# Shaping an antibody against a bacterial cation transport regulator

Our target is a bacterial cation transport regulator: MPYDSRDDIPDSARKVLPPHARTIYKEAFNSAWDEYDKPGDRRGDSSREETGHAVAWKAVEAKYKKGDDGNWHPKS

Our starting binder is an antibody Fv: VH: EVQLVQSGAEVKKPGSSVKVSCKASGYNTDDLNISWVRQAPGQGLEWMGEIIAVLDIIYYAQKFQGRVTITADESTSTAYMELSSLRSEDTAVYYCARRSYIGGRLFLYWGQGTLVTVSS VL: NFMLTQPHSVSESPGKTVTISCTRSSGSVGNYYFQWYQQRPGSAPTTVIYRDTDRQSGVPDRFSGSIDSSSNSASLTISGLKTEDEADYYCQSYDKSIKVSVFGGGTKLTVL

Modelled complex:
């Protein structure tokens, strides 16, 4: 299910991502969610949700990395 | 409620450039997913390109590749479209449109439009 | 890329039903989302239908969207026509694989 704001993303992501990374997560999730909602798709809602979260984390990891403190920080 | 406010009308000479702004306001303005669409007098809608600012993703219609530049300033929630080497056929109303989610439902909002007139 | 073809104009009487077609030139219509926009004279477009069939908030349920694989088209259907429905209607589709958006040529709806 699409998220309205960066603050509505899952707690596991929201708690460790800075605001801008949370926005990346939200936008990537919502984009992937729309990709798999077309008629003729054979995936269930849980598979669609899992794919959305995987895409969201991949998008975050393109620009952020997990620090020793457990929080995420911009690369370089 | 999200609102899109565009910059005012412009009159330009052939060969010059124009830069139109599109400011998002209201709640959920932390991201910008903005499409640019133009409409020549008496004609239909024509897609020019799209920016997803937070993902650093920009797409251009092939017709405008090389003449259009779409940018965004996330700190001011503003997107920009610049069209260079203007011709008389570029006279049009230029719209921005934003995609967002409210209550899990997709909403597609349109700016008020910006008239650009290219005349000698 | 692809084209979306709409009739130039359609007309119908108040209270009746009209359907505006939007035919995709290539690629199966079932693989792409379609949006419908309404534009009254002198105004910016407003969204009526998104994702083939979903109504934008505030749009009456007499507006509906559909997909027809046999004609490779999307359609906007307006039942119980009112004079206020007189406007230009545009379909639009986005090809997410090549990141291209295309508008149909527009249909002028006249309510007589």
């Amino acid at each position: 299910m699409p998220y309205d704001s960066r603050d509505d993303i899952p707690d596991s992501a929201r708690k460790v991502l800075p605001p801008h990374a949370r926005t990346i997560y939200k936008e990537a999730f919502n984009s992937a969610w729309d990709e798999y909602d077309k008629p003729g798709d054979r995936r269930g809602d849980s598979s669609r949700e899992e794919t959305g979260h995987a895409v969201a984390w991949k998008a975050v990891e393109a620009k952020y990395k997990k620090g020793d403190d457990g929080n995420w920080h911009p690369k370089s | 409620e999200v609102q899109l406010v565009q910059s005012g009308a412009e009159v330009k000479k052939p060969g010059s450039s124009v830069k139109v702004s599109c400011k998002a306001s209201g709640y959920n303005t932390d991201d910008l997913n903005i499409s640019w669409v133009r409409q020549a007098p008496g004609q239909g809608l024509e897609w020019m390109g799209e920016i997803i600012a937070v993902l650093d993703i920009i797409y251009y219609a092939q017709k405008f590749q090389g003449r259009v530049t779409i940018t965004a300033d996330e700190s001011t929630s503003t997107a920009y479209m610049e069209l260079s080497s203007l011709r008389s056929e570029d006279t049009a109303v230029y719209y921005c449109a934003r995609r967002s989610y409210i209550g899990g439902r997709l909403f597609l909002y349109w700016g008020q439009g910006t008239l650009v007139t290219v005349s000698s | 890329n692809f084209m979306l073809t709409q009739p130039h104009s359609v007309s119908e009487s108040p209270g009746k039903t009209v359907t505006i077609s939007c035919t995709r030139s290539s690629g199966s219509v079932g693989n792409y989302y379609f949006q419908w926009y309404q534009q009254r004279p002198g105004s910016a477009p407003t969204t009526v239908i998104y994702r083939d069939t979903d109504r934008q908030s505030g749009v009456p349920d007499r507006f509906s969207g559909s997909i027809d694989s046999s004609s490779n088209s999307a359609s906007l259907t307006i039942s119980g026509l009112k004079t206020e429905d007189e406007a230009d209607y545009y379909c639009q589709s986005y090809d997410k694989s090549i990141k291209v958006s295309v508008f149909g040529g527009g249909t002028k709806l006249t309510v007589l």

Let's look at the site. Heavy-chain CDR-H1 and CDR-H2 meet a helical surface that includes target T23, I24, K26 and E27, while CDR-H3 reaches target P2, D4, N30 and D34. The light-chain loops cover target D34, E35, D37 and K38.

Every structure here is computed, and each mutation's effect is inferred from how a predicted interface scores, with nothing measured. Numbering is sequential along each chain, and the parent sequence is always the best design so far.

## Trial 1

We begin with heavy-chain Y101G/G103L/G104N and light-chain N31P. The tyrosine rests on target P2 and N30 and hydrogen-bonds to D34. Both glycine backbones bond to target D4, and the asparagine grazes K38.

This variant scores below the parent sequence. The pose shifts, the glycines' bonds to target D4 disappear, and heavy-chain G101 offers only a backbone bond to target N30. Losing those anchors probably contributes.

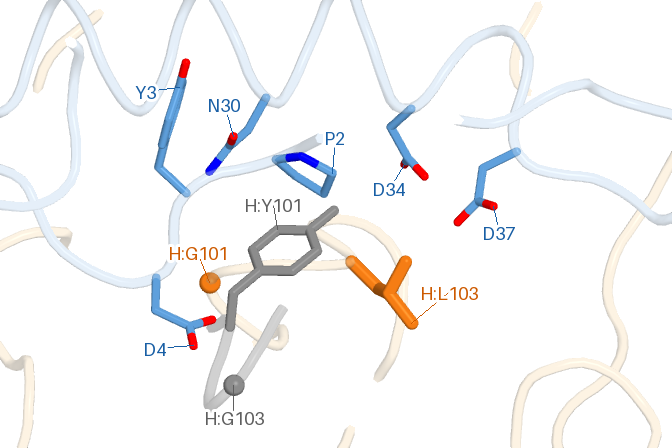
Heavy-chain Y101G/G103L near target P2, D4, N30 and D34, with old side chains gray, new ones orange and target residues blue. In every panel, a dashed line is a polar contact in that particular model; the discussion ignores those that don't recur across predictions.

## Trial 2

Next comes light-chain N31G/D52N/S97K/S101R. The asparagine brushes target K38, the aspartate forms a salt bridge with it, and neither serine has a lasting contact.

The result is about level with the parent sequence, which we keep. The salt bridge goes, as does the light-chain Y32 backbone bond to target K38, and the new basic residues find no partner. Those bonds seem dispensable in this combination.

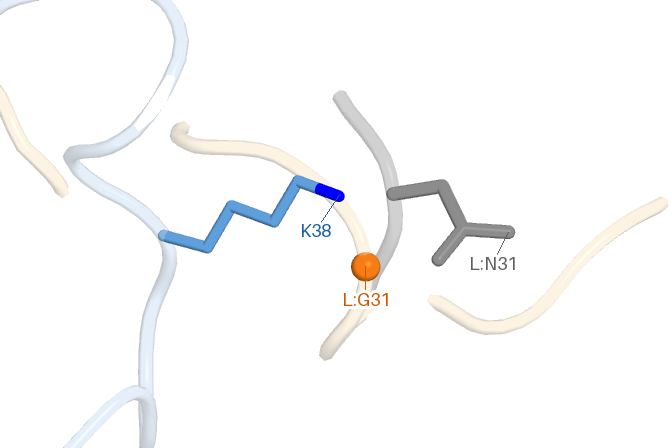
Light-chain N31G beside target K38.

## Trial 3

Now take heavy-chain N33Y/Y101R/L108E with light-chain S97K. Heavy-chain Y101 engages target P2, N30 and D34, the asparagine skims target E27, and the others lack steady contacts.

The score hardly moves, so the parent sequence stays. Heavy-chain R101 lies against target D4, while the CDR-H3 glycines release D4 and one bonds to target D37. Perhaps the gains and losses cancel.

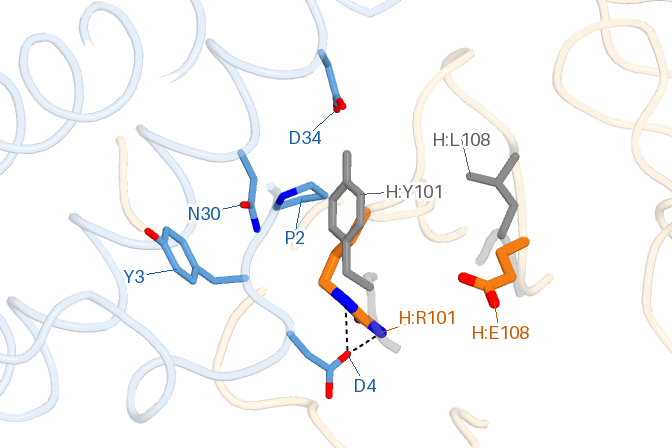
Heavy-chain Y101R/L108E with target P2, D4, N30 and D34.

## Trial 4

Consider heavy-chain V54H/L55Y/I102N. The valine and leucine sit against target I24 and E27, with the valine also reaching T23 and, through its backbone, K63. The isoleucine grazes target D4.

This scores far below the parent sequence. No reliable pose emerges, so there are no new contacts to read. Bulkier, more polar rings may fit poorly against the helix.

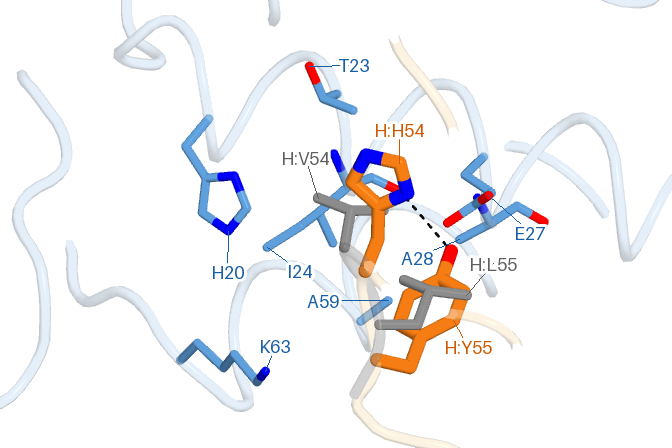
Heavy-chain V54H/L55Y with target T23, I24, E27 and K63.

## Trial 5

Here we have heavy-chain T29S/G103R/G104H and light-chain Y94N. Only the glycines hold the target consistently, through backbone bonds to its D4.

The combination scores above the parent sequence and replaces it. Both backbone bonds survive, and heavy-chain H104 now lies on target M1 and hydrogen-bonds to the P2 backbone. A ring that can both pack and bond plausibly suits this terminus, although no mutation is tested alone.

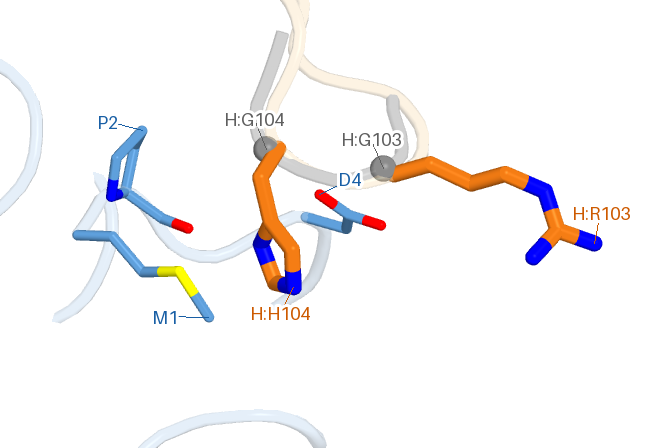
Heavy-chain G103R/G104H near target M1, P2 and D4.

## Trial 6

We turn to heavy-chain S100V/Y101R and light-chain I98L. The tyrosine touches target P2, D4 and N30 and bonds to D34; the other two have no regular partner.

The variant scores above the parent sequence, and all three mutations carry forward. Heavy-chain R101 stays against target P2 and forms a salt bridge with D34. That charge pairing is the likely benefit. In trial 3, among different neighbours, the same arginine makes no such bridge and the variant gains nothing, so context appears to matter.

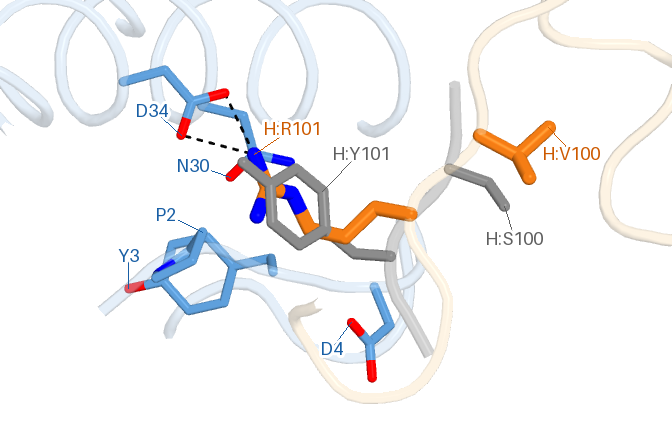
Heavy-chain S100V/Y101R with target P2, N30 and D34.

## Trial 7

What about heavy-chain V54K alone? The valine nestles among target H20, T23, I24 and E27.

Lysine scores below the parent sequence. It does form a salt bridge with target E27, but the pose moves and CDR-H1 loses contacts with target D4, R6 and T23. A new charge pair apparently cannot repay the loss of compact hydrophobic packing.

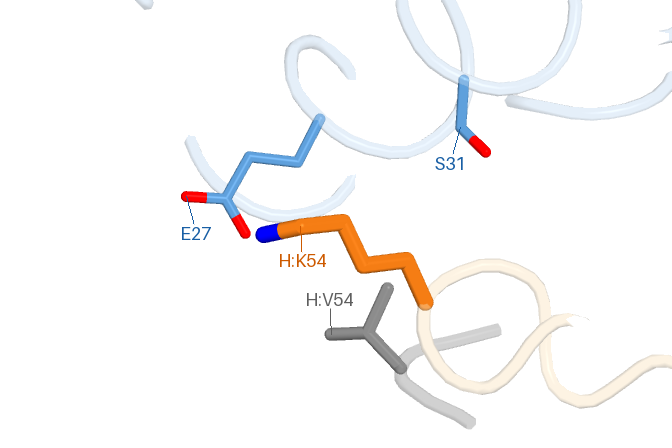
Heavy-chain V54K near target E27 and S31, with the old binder overlaid on the new pose.

## Trial 8

This trial joins heavy-chain H104Y to light-chain N31E/R51Y. The histidine holds target M1, P2 and D4, the asparagine brushes K38, and the arginine pairs with D37.

Together they score below the parent sequence. Heavy-chain Y104 keeps target M1 and D4 but misses the P2 backbone bond. Light-chain Y51 trades the salt bridge for packing and a hydrogen bond at target D34. Either loss could be responsible.

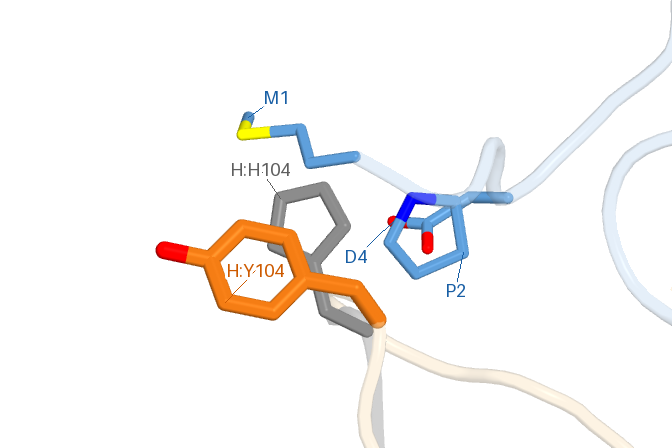
Heavy-chain H104Y beside target M1, P2 and D4.

## Trial 9

Now we try light-chain V29Y, where the valine only just reaches target K38.

Tyrosine scores above the parent sequence and is kept. Its ring settles against target P39. Aromatic rings often pack well on proline, which probably explains the gain, and here we can credit a single mutation.

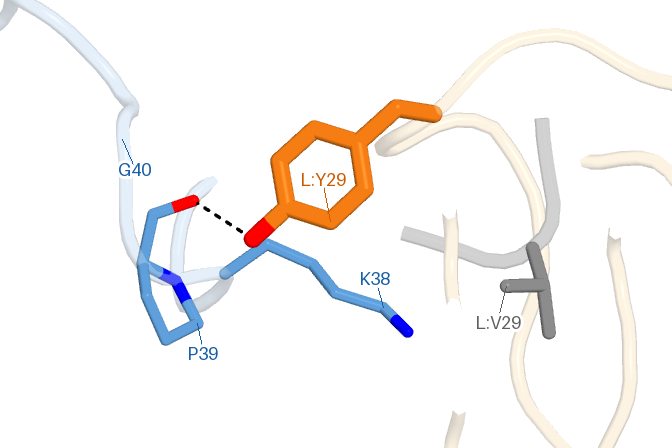
Light-chain V29Y near target K38, P39 and G40, with the old binder overlaid on the new pose.

## Trial 10

Heavy-chain R101Y/H104G restores two starting residues, alongside light-chain G30S. The arginine touches target P2 and pairs with D34, the histidine holds the target's N-terminus, and the glycine skims K38.

The design scores below the parent sequence. Heavy-chain Y101 makes a neutral hydrogen bond to target D34, and heavy-chain G104 keeps only its backbone bond to target D4. This suggests that the arginine, the histidine or both are useful.

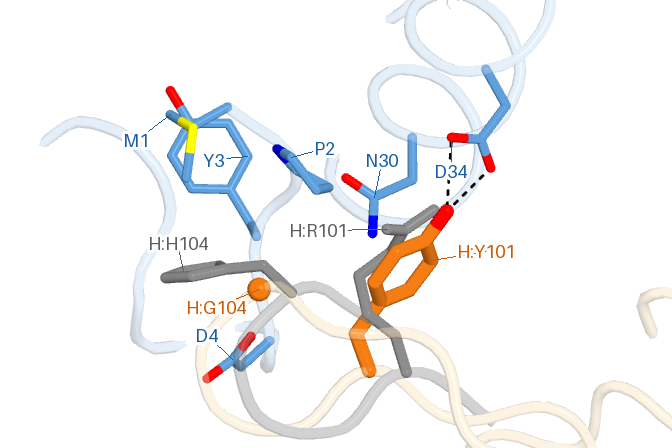
Heavy-chain R101Y/H104G with target M1, P2, D4 and D34.

## Trial 11

Next are heavy-chain Y27R/R101D/R103Y and light-chain R51K. Heavy-chain Y27 and R103 hydrogen-bond to target D4, while heavy-chain R101 and light-chain R51 pair with target D34 and D37, respectively.

The score falls far below that of the parent sequence. In a shifted pose, all those bonds vanish and heavy-chain D101 sits near target E27, acid beside acid. Reversing a charge against this acidic surface is a likely cause, though the other mutations may share the blame.

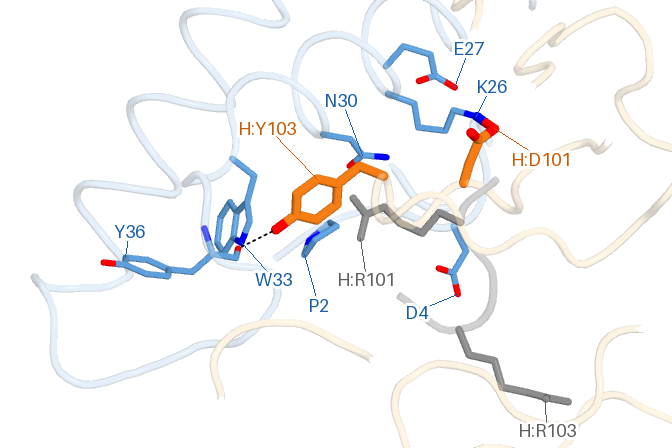
Heavy-chain R101D/R103Y with target P2, D4 and E27.

## Trial 12

Take heavy-chain N28K/L55W/R103S. The asparagine and arginine hydrogen-bond to target D4, and the leucine lies across target I24, E27 and A28.

This set scores far below the parent sequence. Tryptophan touches the same residues and serine preserves the backbone bond, but heavy-chain Y27 and K28 make no bond to target D4, and heavy-chain D56 loses its bridge to target K63. The large ring may displace its neighbours, or losing the asparagine may loosen CDR-H1.

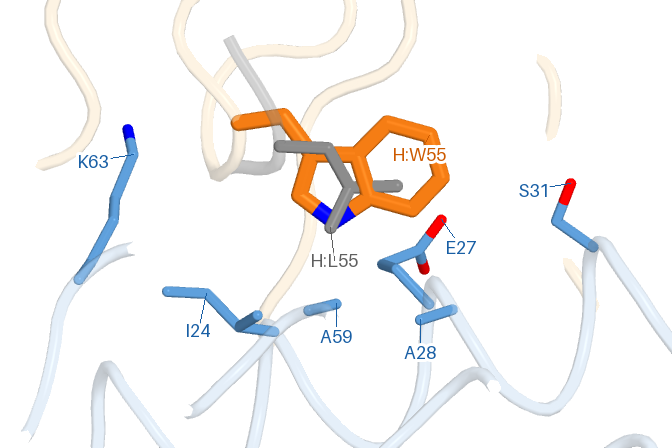
Heavy-chain L55W near target I24, E27, A28 and K63.

## Trial 13

Here is heavy-chain V54H/L55N/D56E/R103Y. The valine and leucine cover the helix around target I24, the aspartate pairs with K63, and the arginine backbone bonds to D4.

It scores far below the parent sequence. Glutamate keeps the salt bridge, but heavy-chain H54 and N55 no longer pack against target E27, and the tyrosine merely grazes target D4. Reduced hydrophobic coverage is a reasonable suspect.

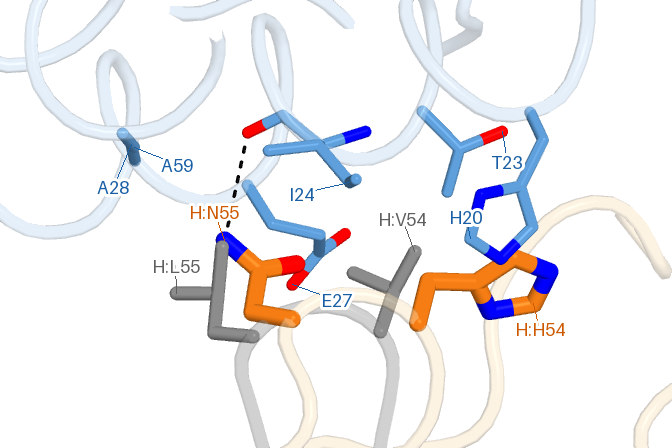
Heavy-chain V54H/L55N with target H20, T23, I24 and E27.

## Trial 14

We move to light-chain Y33R. The tyrosine rests on target D37 and K38, hydrogen-bonding to D37 and the D34 backbone.

The two versions score about the same, and the parent sequence stands. Light-chain R33 and K96 both gain salt bridges to target D37, possibly offsetting the ring's lost contacts.

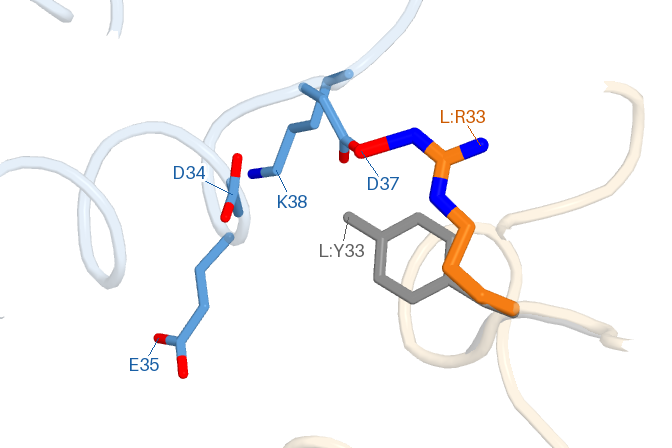
Light-chain Y33R beside target D34, D37 and K38.

## Trial 15

Now consider heavy-chain L55F/D56Q/H104F. The leucine covers target I24, E27 and A28, the aspartate pairs with K63, and the histidine holds M1, P2 and D4.

These mutations score far below the parent sequence. Both phenylalanines pack, but the bridge to target K63 is gone, along with the histidine's hydrogen bonds and CDR-H1's bonds to target D4. Packing alone seems a poor substitute for those polar links.

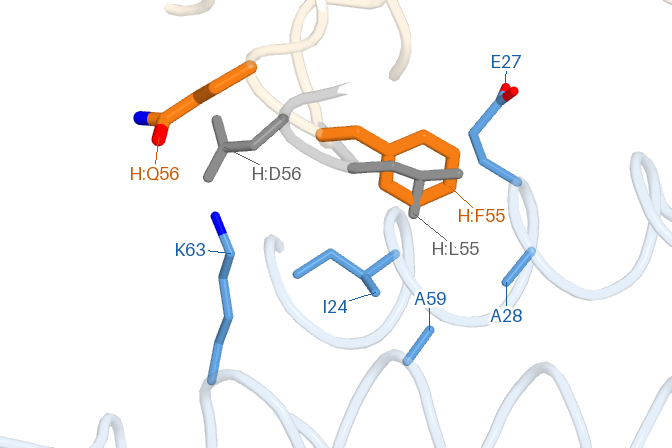
Heavy-chain L55F/D56Q with target I24, E27, A28 and K63.

## Trial 16

Light-chain Y33I replaces the tyrosine that contacts target D34, D37 and K38.

It roughly ties with the parent sequence, which we retain. Isoleucine only brushes target D37 and K38, while light-chain K96 again bridges to target D37. That neighbour may compensate, or the tyrosine may matter less than its contacts suggest.

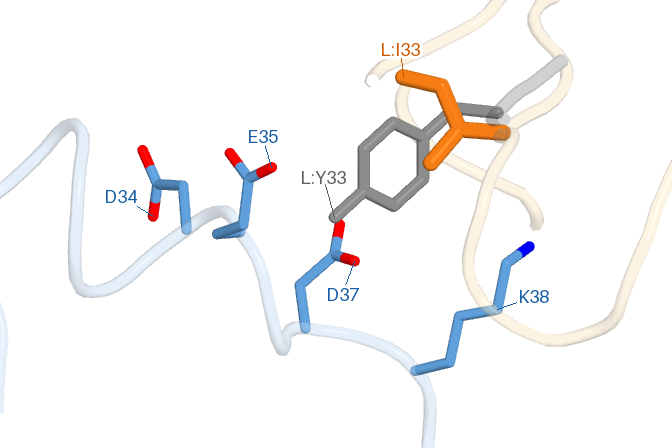
Light-chain Y33I beside target D34, D37 and K38.

## What this target wants

The best design comes from trial 9 and carries heavy-chain T29S/S100V/Y101R/G103R/G104H and light-chain V29Y/Y94N/I98L. It scores far above the start, with a confidently predicted interface.

Here is its sequence: VH: EVQLVQSGAEVKKPGSSVKVSCKASGYNSDDLNISWVRQAPGQGLEWMGEIIAVLDIIYYAQKFQGRVTITADESTSTAYMELSSLRSEDTAVYYCARRVRIRHRLFLYWGQGTLVTVSS VL: NFMLTQPHSVSESPGKTVTISCTRSSGSYGNYYFQWYQQRPGSAPTTVIYRDTDRQSGVPDRFSGSIDSSSNSASLTISGLKTEDEADYYCQSNDKSLKVSVFGGGTKLTVL

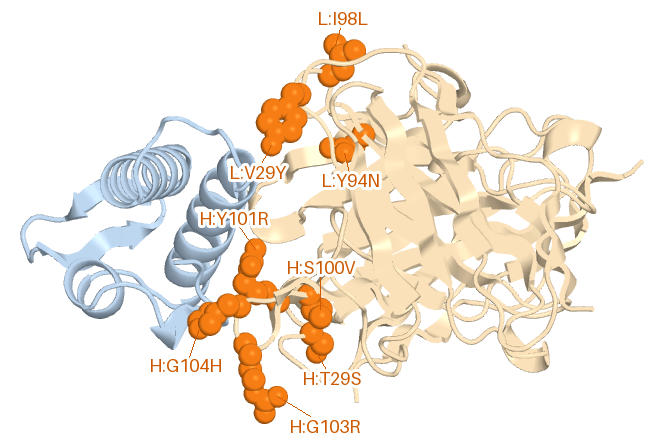
The final complex, with the target pale blue, the binder pale orange and side chains that differ from the start as orange spheres.

At the target's N-terminus, the predictions favor hydrogen bonds from heavy-chain Y27, N28, R103 and H104 to target D4, with the histidine also holding target M1 and P2. Across the acidic patch, they favor positive partners: heavy-chain R101 for target D34 and light-chain R51 for target D37. An aromatic ring at light-chain position 29 suits target P39, while light-chain position 33 tolerates quite different side chains.

Against the helix around target I24, the predictions favor aliphatic heavy-chain V54 and L55, flanked by heavy-chain D30, D31 and D56 pairing with target R6, K26 and K63. They argue against lysine at heavy-chain position 54. Less certainly, because these mutations come in groups, they disfavor rings or polar residues at heavy-chain positions 54 and 55, an acid at 101, and replacing the histidine at 104.